A helical minibinder for a CXXC motif containing zinc binding protein

The target was a CXXC motif containing zinc binding protein from the bony vertebrates (Euteleostomi), or possibly one domain of it. The site was a largely acidic stretch of strands and loops, mostly near the C-terminus, against which the 63-residue binder laid two helices. All structures and effects on binding were computed, not measured.

Target sequence: MAGDSETHLKDRTENEHNTRQPFLIGVAGGTASGKKFGLQFKATLENVTSVRPVGDDFRWYLKLKCGNCGEVSDKWQYITLLDSMPLKGGRGSASMVQKCKLCFRENSIDILRDTITPYNAEDSERFKTIVQFECRGLEPVDFQPMAGFAAGGAETSTQFPEINLQEKDWTDYDEKASESVGIYEVTHQFIKC

Starting binder: QSLSEEQQERLQRLQRRLAKLQEILEQIKKEKGNGKETKEVVRKIENRIQKTKDLIEEILKAQ

Every substitution was made in the binder, and each variant was built on, and compared with, the best design so far.

1. The first variant had lysine in place of Arg17, threonine in place of Lys20, isoleucine in place of Lys32 and asparagine in place of Arg48. On the target, Arg17 had touched Tyr184 and formed salt bridges with Asp169 and Glu185, Lys20 had rested on Thr171, and Lys32 and Arg48 had paired with Glu175 and Glu46, respectively. Computed binding went down sharply, and the binder could not be placed reliably. Losing positive charge opposite an acidic site may have contributed, but no single substitution could be blamed.

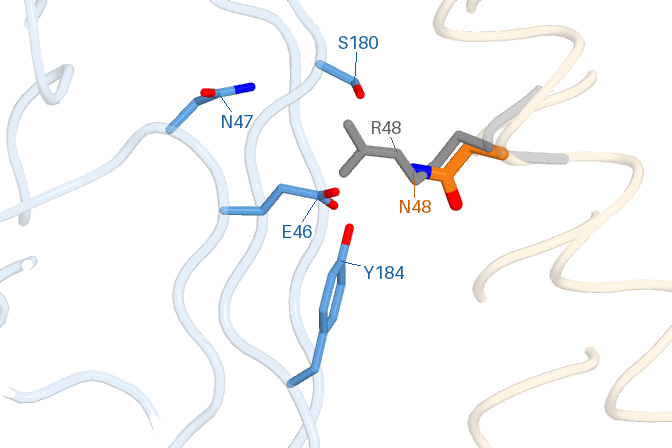
Asparagine (orange) in place of Arg48 (gray), laid onto the earlier design's pose, with target Glu46, Asn47, Ser180 and Tyr184 in blue. Each close-up shows one of several predicted models, with close polar atoms joined by dashes; the text goes by what most predictions agree on, which may be fewer bonds.

2. Tyrosine was put in place of Arg16, which had lain against target Glu167 in a salt bridge. The variant underperformed in silico. The tyrosine only grazed target Asp169, and its neutral ring probably could not make up for the lost ion pair.

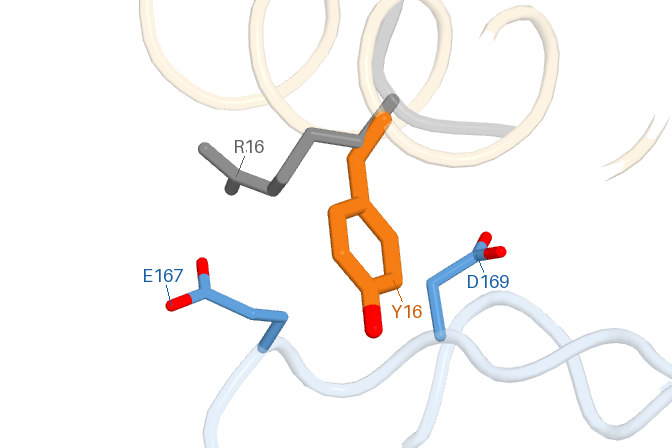
Tyrosine in place of Arg16, with target Glu167 and Asp169.

3. Isoleucine went in place of Arg10, a salt-bridge partner of target Glu185. This design was predicted to bind worse. Ile10 made no lasting target contact, and binder Arg17 also lost its bridge to Glu185. These losses apparently outweighed a new hydrogen bond from binder Arg13 to the backbone of target Glu167 and new packing of Arg17 against target Thr171.

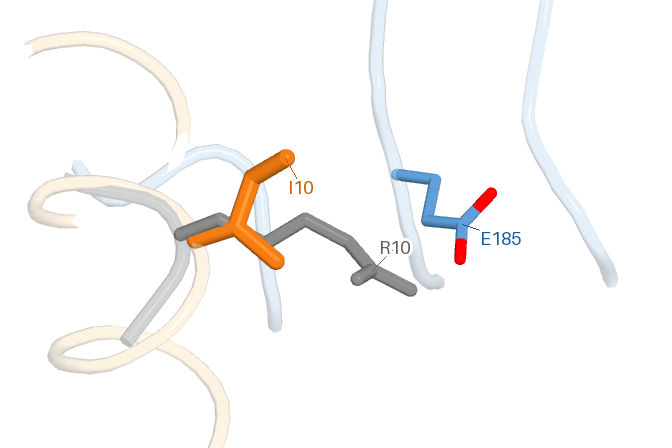
Isoleucine in place of Arg10, with target Glu185.

4. Alanine was tried in place of Arg10, the same partner of target Glu185. It came out behind in the prediction. Ala10 did not engage the target, binder Arg17 again lost its bridge to Glu185, and binder Arg13 came away from target Glu167. The similar results with alanine and isoleucine suggested that lost contact mattered more than crowding.

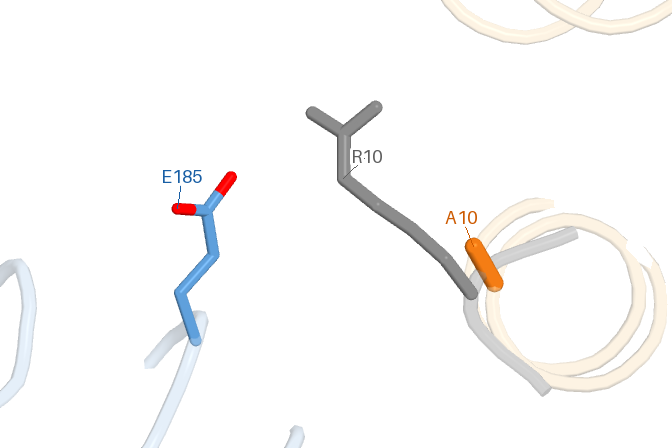
Alanine in place of Arg10, with target Glu185.

5. The second helix received glycine in place of both Thr38, which had no stable target contact, and Val41, which had packed against target Tyr173. Computed binding went up, and this became the best design so far. Gly38 stayed clear of the target, and Gly41 only brushed its Tyr173 and Ser178. Binder Arg17 and Ile45 gained packing against target Thr171 and Ser180, respectively, although Arg17 lost its bridge to target Glu185 and binder Arg13 left target Glu167. Removing bulk may have let the helices settle differently, but the two substitutions were not tested apart.

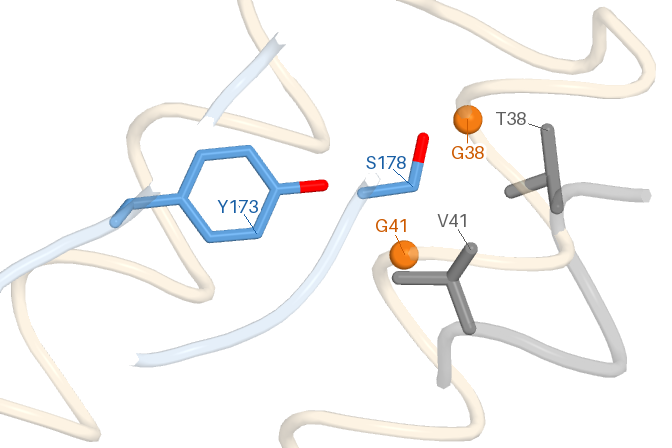
Glycine in place of Val41 and Thr38, with target Tyr173 and Ser178.

6. Proline in place of Arg10 was combined with phenylalanine in place of Lys20. The arginine had paired with target Glu185, and the lysine had leaned on target Thr171. The variant fell far behind in the prediction and had no dependable binding pose. Proline, lacking a backbone amide hydrogen, may have disturbed the first helix, or the phenyl ring may have fitted poorly.

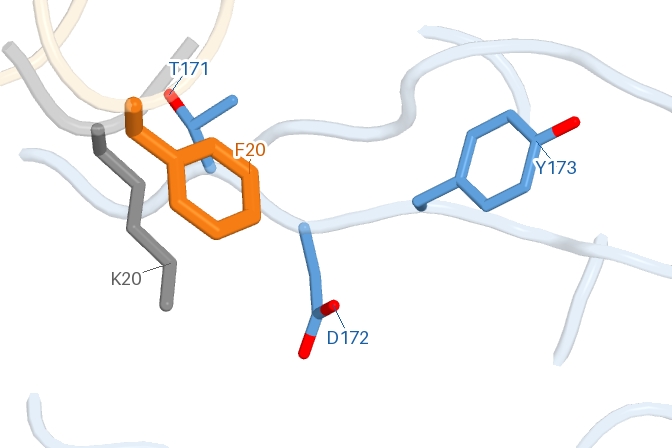
Phenylalanine in place of Lys20, with target Thr171, Asp172 and Tyr173.

7. This variant carried valine in place of Leu21, isoleucine in place of Glu31, proline in place of Lys44 and lysine in place of Arg48. Leu21 had touched target Thr171, Glu31 had sat near the like charge of target Glu175, and Lys44 and Arg48 had bridged to target Glu179 and Glu46. Computed binding went down. Val21 and Ile31 scarcely reached their target neighbours, and Pro44 touched Glu179 without an ion pair, whereas Lys48 kept its bridge and hydrogen-bonded to target Tyr184. Thinner packing, the missing charge and a proline within a helix were all plausible causes.

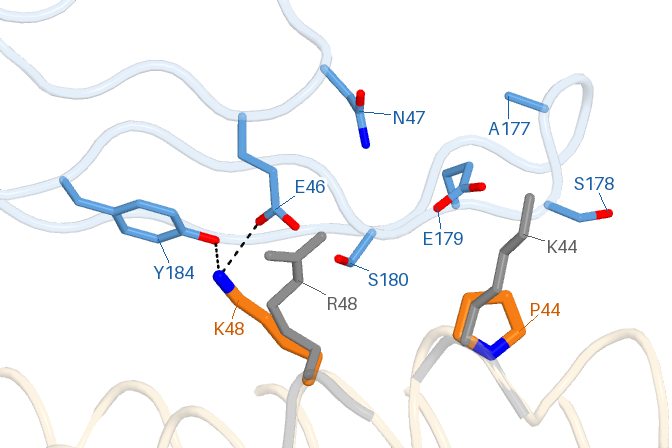
Lysine in place of Arg48 and proline in place of Lys44, with target residues including Glu46, Glu179 and Tyr184.

8. Leucine was put in place of Glu40, which had rested against target Ser178. Predicted binding was essentially unchanged, and the substitution was not kept. Leucine made the same contact, suggesting that charge mattered little there.

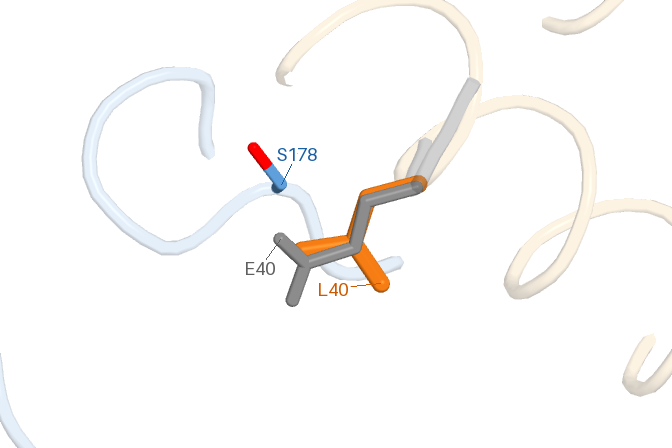
Leucine in place of Glu40, with target Ser178.

9. Phenylalanine in place of Gly41 accompanied alanine in place of Ile45. The glycine had skimmed target Tyr173 and Ser178, while the isoleucine had packed against target Tyr173 and Ser180. The variant came out about level in silico and was set aside. Phe41 lay against Ser178, Ala45 lost touch with the target, and other contacts shifted, with binder Gln27 reaching Tyr173. Bulk gained at one position may have offset bulk lost at the other.

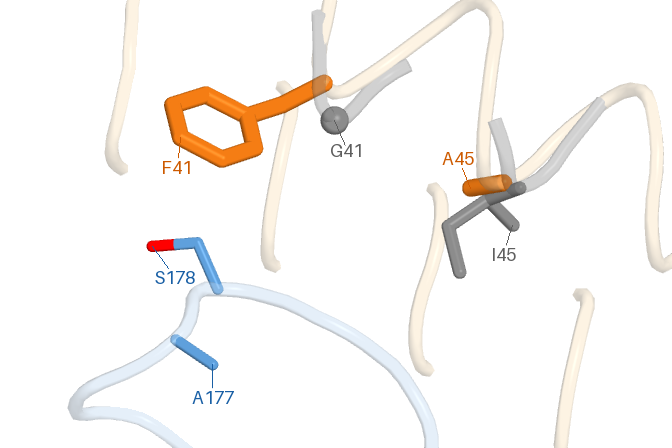
Phenylalanine in place of Gly41 and alanine in place of Ile45, with the old binder laid onto the new pose beside target Ala177 and Ser178.

10. Histidine went in place of Lys32 and glutamine in place of Arg48, the salt-bridge partners of target Glu175 and Glu46. Computed binding hardly moved, and neither was retained. His32 made only glancing contact with Glu175, while Gln48 hydrogen-bonded to Glu46. Both ion pairs seemed dispensable, perhaps because water competes well for such charges.

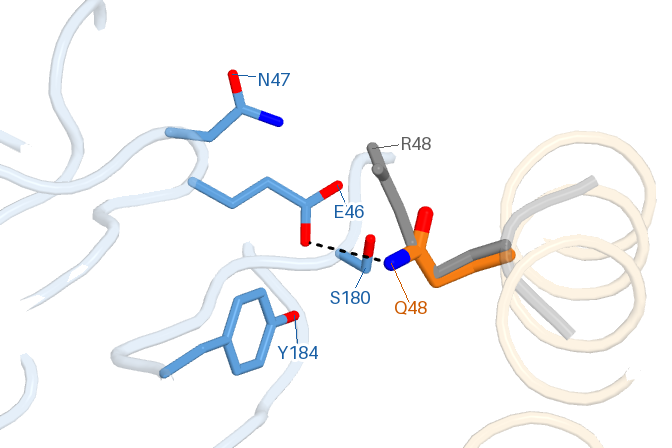
Glutamine in place of Arg48, with target Glu46, Asn47, Ser180 and Tyr184.

11. Leucine was tried in place of Ile45, which had lain against target Tyr173 and Ser180. The variant outperformed the best design so far in silico and replaced it. Leu45 kept the contact with Tyr173 but not with Ser180. The contacts alone did not explain the gain, though branching farther from the backbone may have suited the helix or the aromatic ring better.

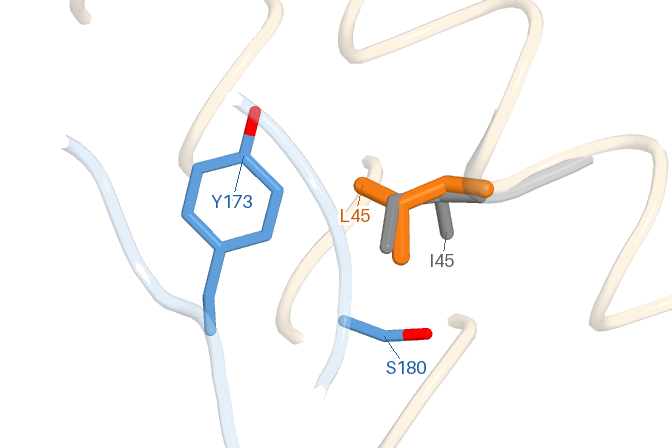
Leucine in place of Ile45, with target Tyr173 and Ser180.

12. The next variant had asparagine in place of Arg16, glutamine in place of Leu21, valine in place of Ile24 and methionine in place of Glu37. On the target, Arg16 had paired with Glu167, Leu21 had touched Thr171, Ile24 had covered Asp172 and Tyr173, and Glu37 had grazed Ser178. It was predicted to bind far worse, and no trustworthy pose emerged. Losing an ion pair and nonpolar packing together was a likely, though unproven, cause.

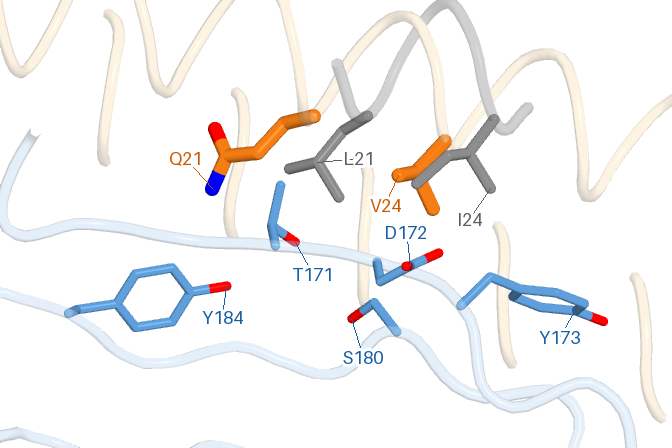
Valine in place of Ile24 and glutamine in place of Leu21, with target residues including Thr171, Asp172 and Tyr173.

13. Serine alone was put in place of Ile24, which had packed against target Asp172 and Tyr173. Computed binding went down steeply. Ser24 kept only a faint contact with Tyr173, suggesting that this strand needed a substantial nonpolar side chain against it.

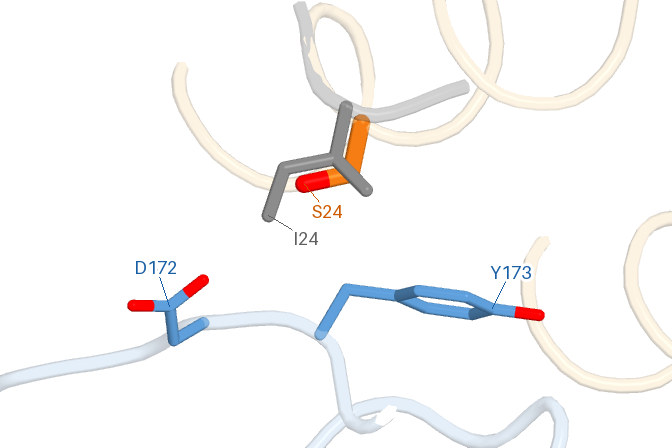
Serine in place of Ile24, with target Asp172 and Tyr173.

14. Arginine in place of Lys30, which had no persistent target contact, was paired with glutamine in place of Arg48, the ionic partner of target Glu46. The prediction was about even, and the variant was not adopted. Arg30 stayed off the target, Gln48 touched and hydrogen-bonded to Glu46, and binder Arg17 regained its bridge to target Glu185. A neutral polar group again appeared adequate at position 48.

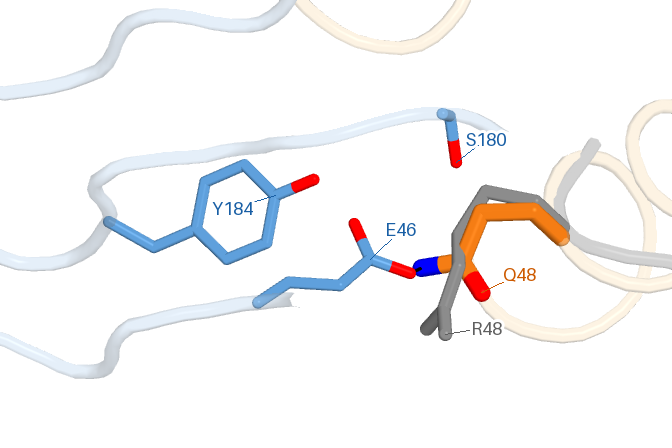
Glutamine in place of Arg48, with target Glu46, Ser180 and Tyr184.

15. This variant combined tryptophan in place of Gln27, valine in place of Ile28, aspartate in place of Glu40 and glutamine in place of Arg48. Gln27 had lacked a regular partner, Ile28 had touched target Tyr173, Glu40 by then only brushed target Ser178, and Arg48 had bridged to target Glu46. It came out ahead in the prediction, and all four substitutions were carried forward. Trp27 lay against target Tyr173 and Glu175, Val28 still met Tyr173, and Asp40 and Gln48 made only marginal contacts. Binder Lys32 gained packing against Glu175, and binder Glu31 no longer sat near that like charge. Added packing and reduced repulsion may both have helped, but no substitution could be credited alone.

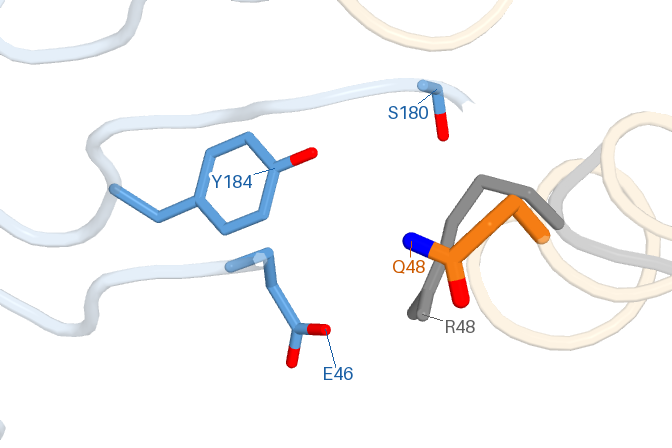
Glutamine in place of Arg48, with target Glu46, Ser180 and Tyr184.

16. Arginine was tested by itself in place of Lys30, which still lay outside the interface. Computed binding stayed about the same, and lysine was retained. Arg30 found no target partner either, which probably explained the indifference.

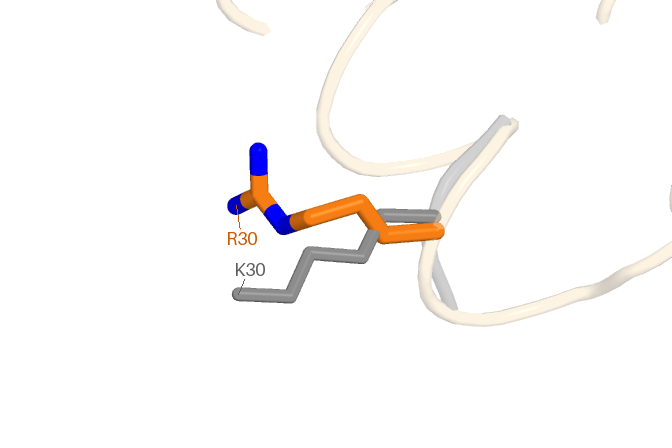
Arginine in place of Lys30, with no target residue near enough to be drawn.

17. Lysine went in place of each of Arg10, Arg16 and Trp27, with valine in place of Gln48. The arginines had paired with target Glu185 and Glu167, Trp27 had covered target Tyr173 and Glu175, and Gln48 had skimmed target Glu46, Ser180 and Tyr184. The variant roughly tied in silico and was not kept. Lys10 and Lys16 preserved the salt bridges, suggesting that either cation would serve, and Val48 grazed Ser180. Lys27 lost contact with the target and binder Glu31 again approached Glu175, so the tie cast doubt on any strict need for tryptophan.

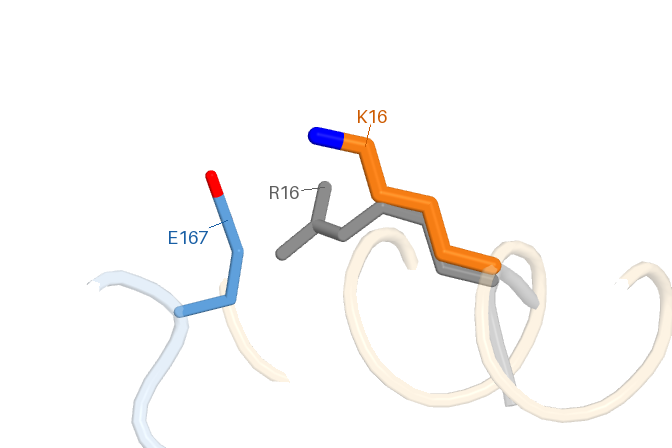
Lysine in place of Arg16, with target Glu167.

18. Tyrosine in place of Arg10 came with aspartate in place of Glu37. The arginine had bridged to target Glu185, and the glutamate had lightly touched target Ser178. Predicted binding changed little, and the best design so far stood. Asp37 brushed target Tyr173 and Ser178, Tyr10 packed against Glu185, binder Arg17 recovered its bridge to Glu185, and binder Ile24 reached target Thr171. Keeping Glu185 engaged may have been why tyrosine was tolerated where isoleucine and alanine, in an earlier design, were not.

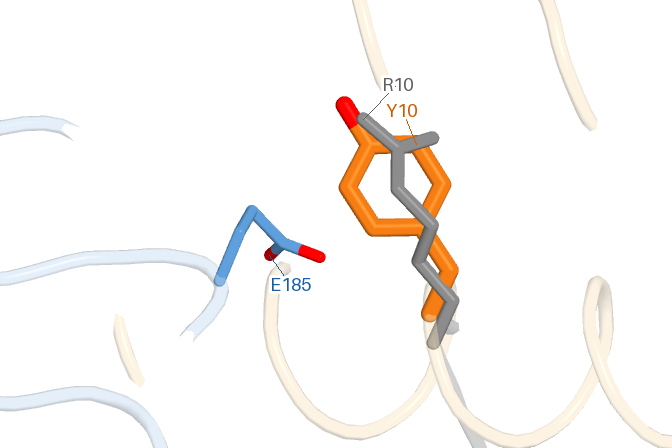
Tyrosine in place of Arg10, with target Glu185.

The best design overall was variant 15, which differed from the start by Trp27, Val28, Gly38, Asp40, Gly41, Leu45 and Gln48. It was predicted to bind far better than the starting binder, and its interface was modelled with confidence.

Final binder: QSLSEEQQERLQRLQRRLAKLQEILEWVKKEKGNGKEGKDGVRKLENQIQKTKDLIEEILKAQ

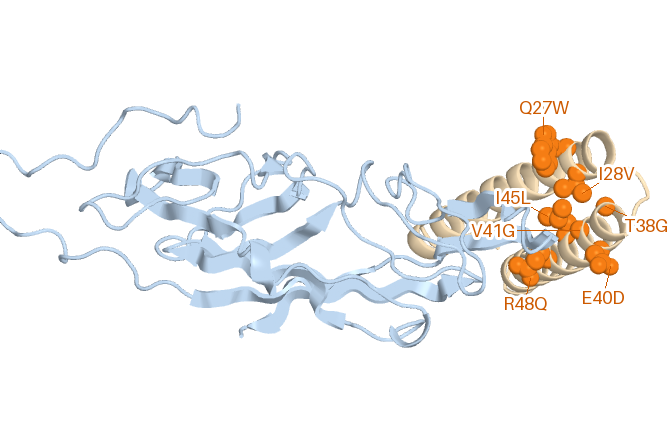
The final complex, with the target in pale blue, the binder in pale orange and the side chains that differ from the start as orange spheres.

The predictions favored a binder with a nonpolar centre over the target strand from Thr171 to Tyr173. Binder Ile24 had the clearest support, leucine was preferred to isoleucine at position 45, and Trp27 and Val28 joined them around target Tyr173, although the tryptophan appeared replaceable. Binder Lys20 and Leu21 covered target Thr171 and, like Arg17 opposite target Asp169, were changed only within unfavorable combinations. Glycines at binder positions 38 and 41 were favored as a pair.

Toward the acidic loops, the predictions favored arginine or lysine at binder position 16, facing target Glu167, and a side chain at position 10 long enough to engage target Glu185. Binder positions 30, 32, 40 and 48 were more forgiving. The computed results argued against a small polar residue at 24, shorter aliphatic residues at 10 and loss of the charge at 16, and, less certainly, against prolines in the helices or stripping several positive charges at once.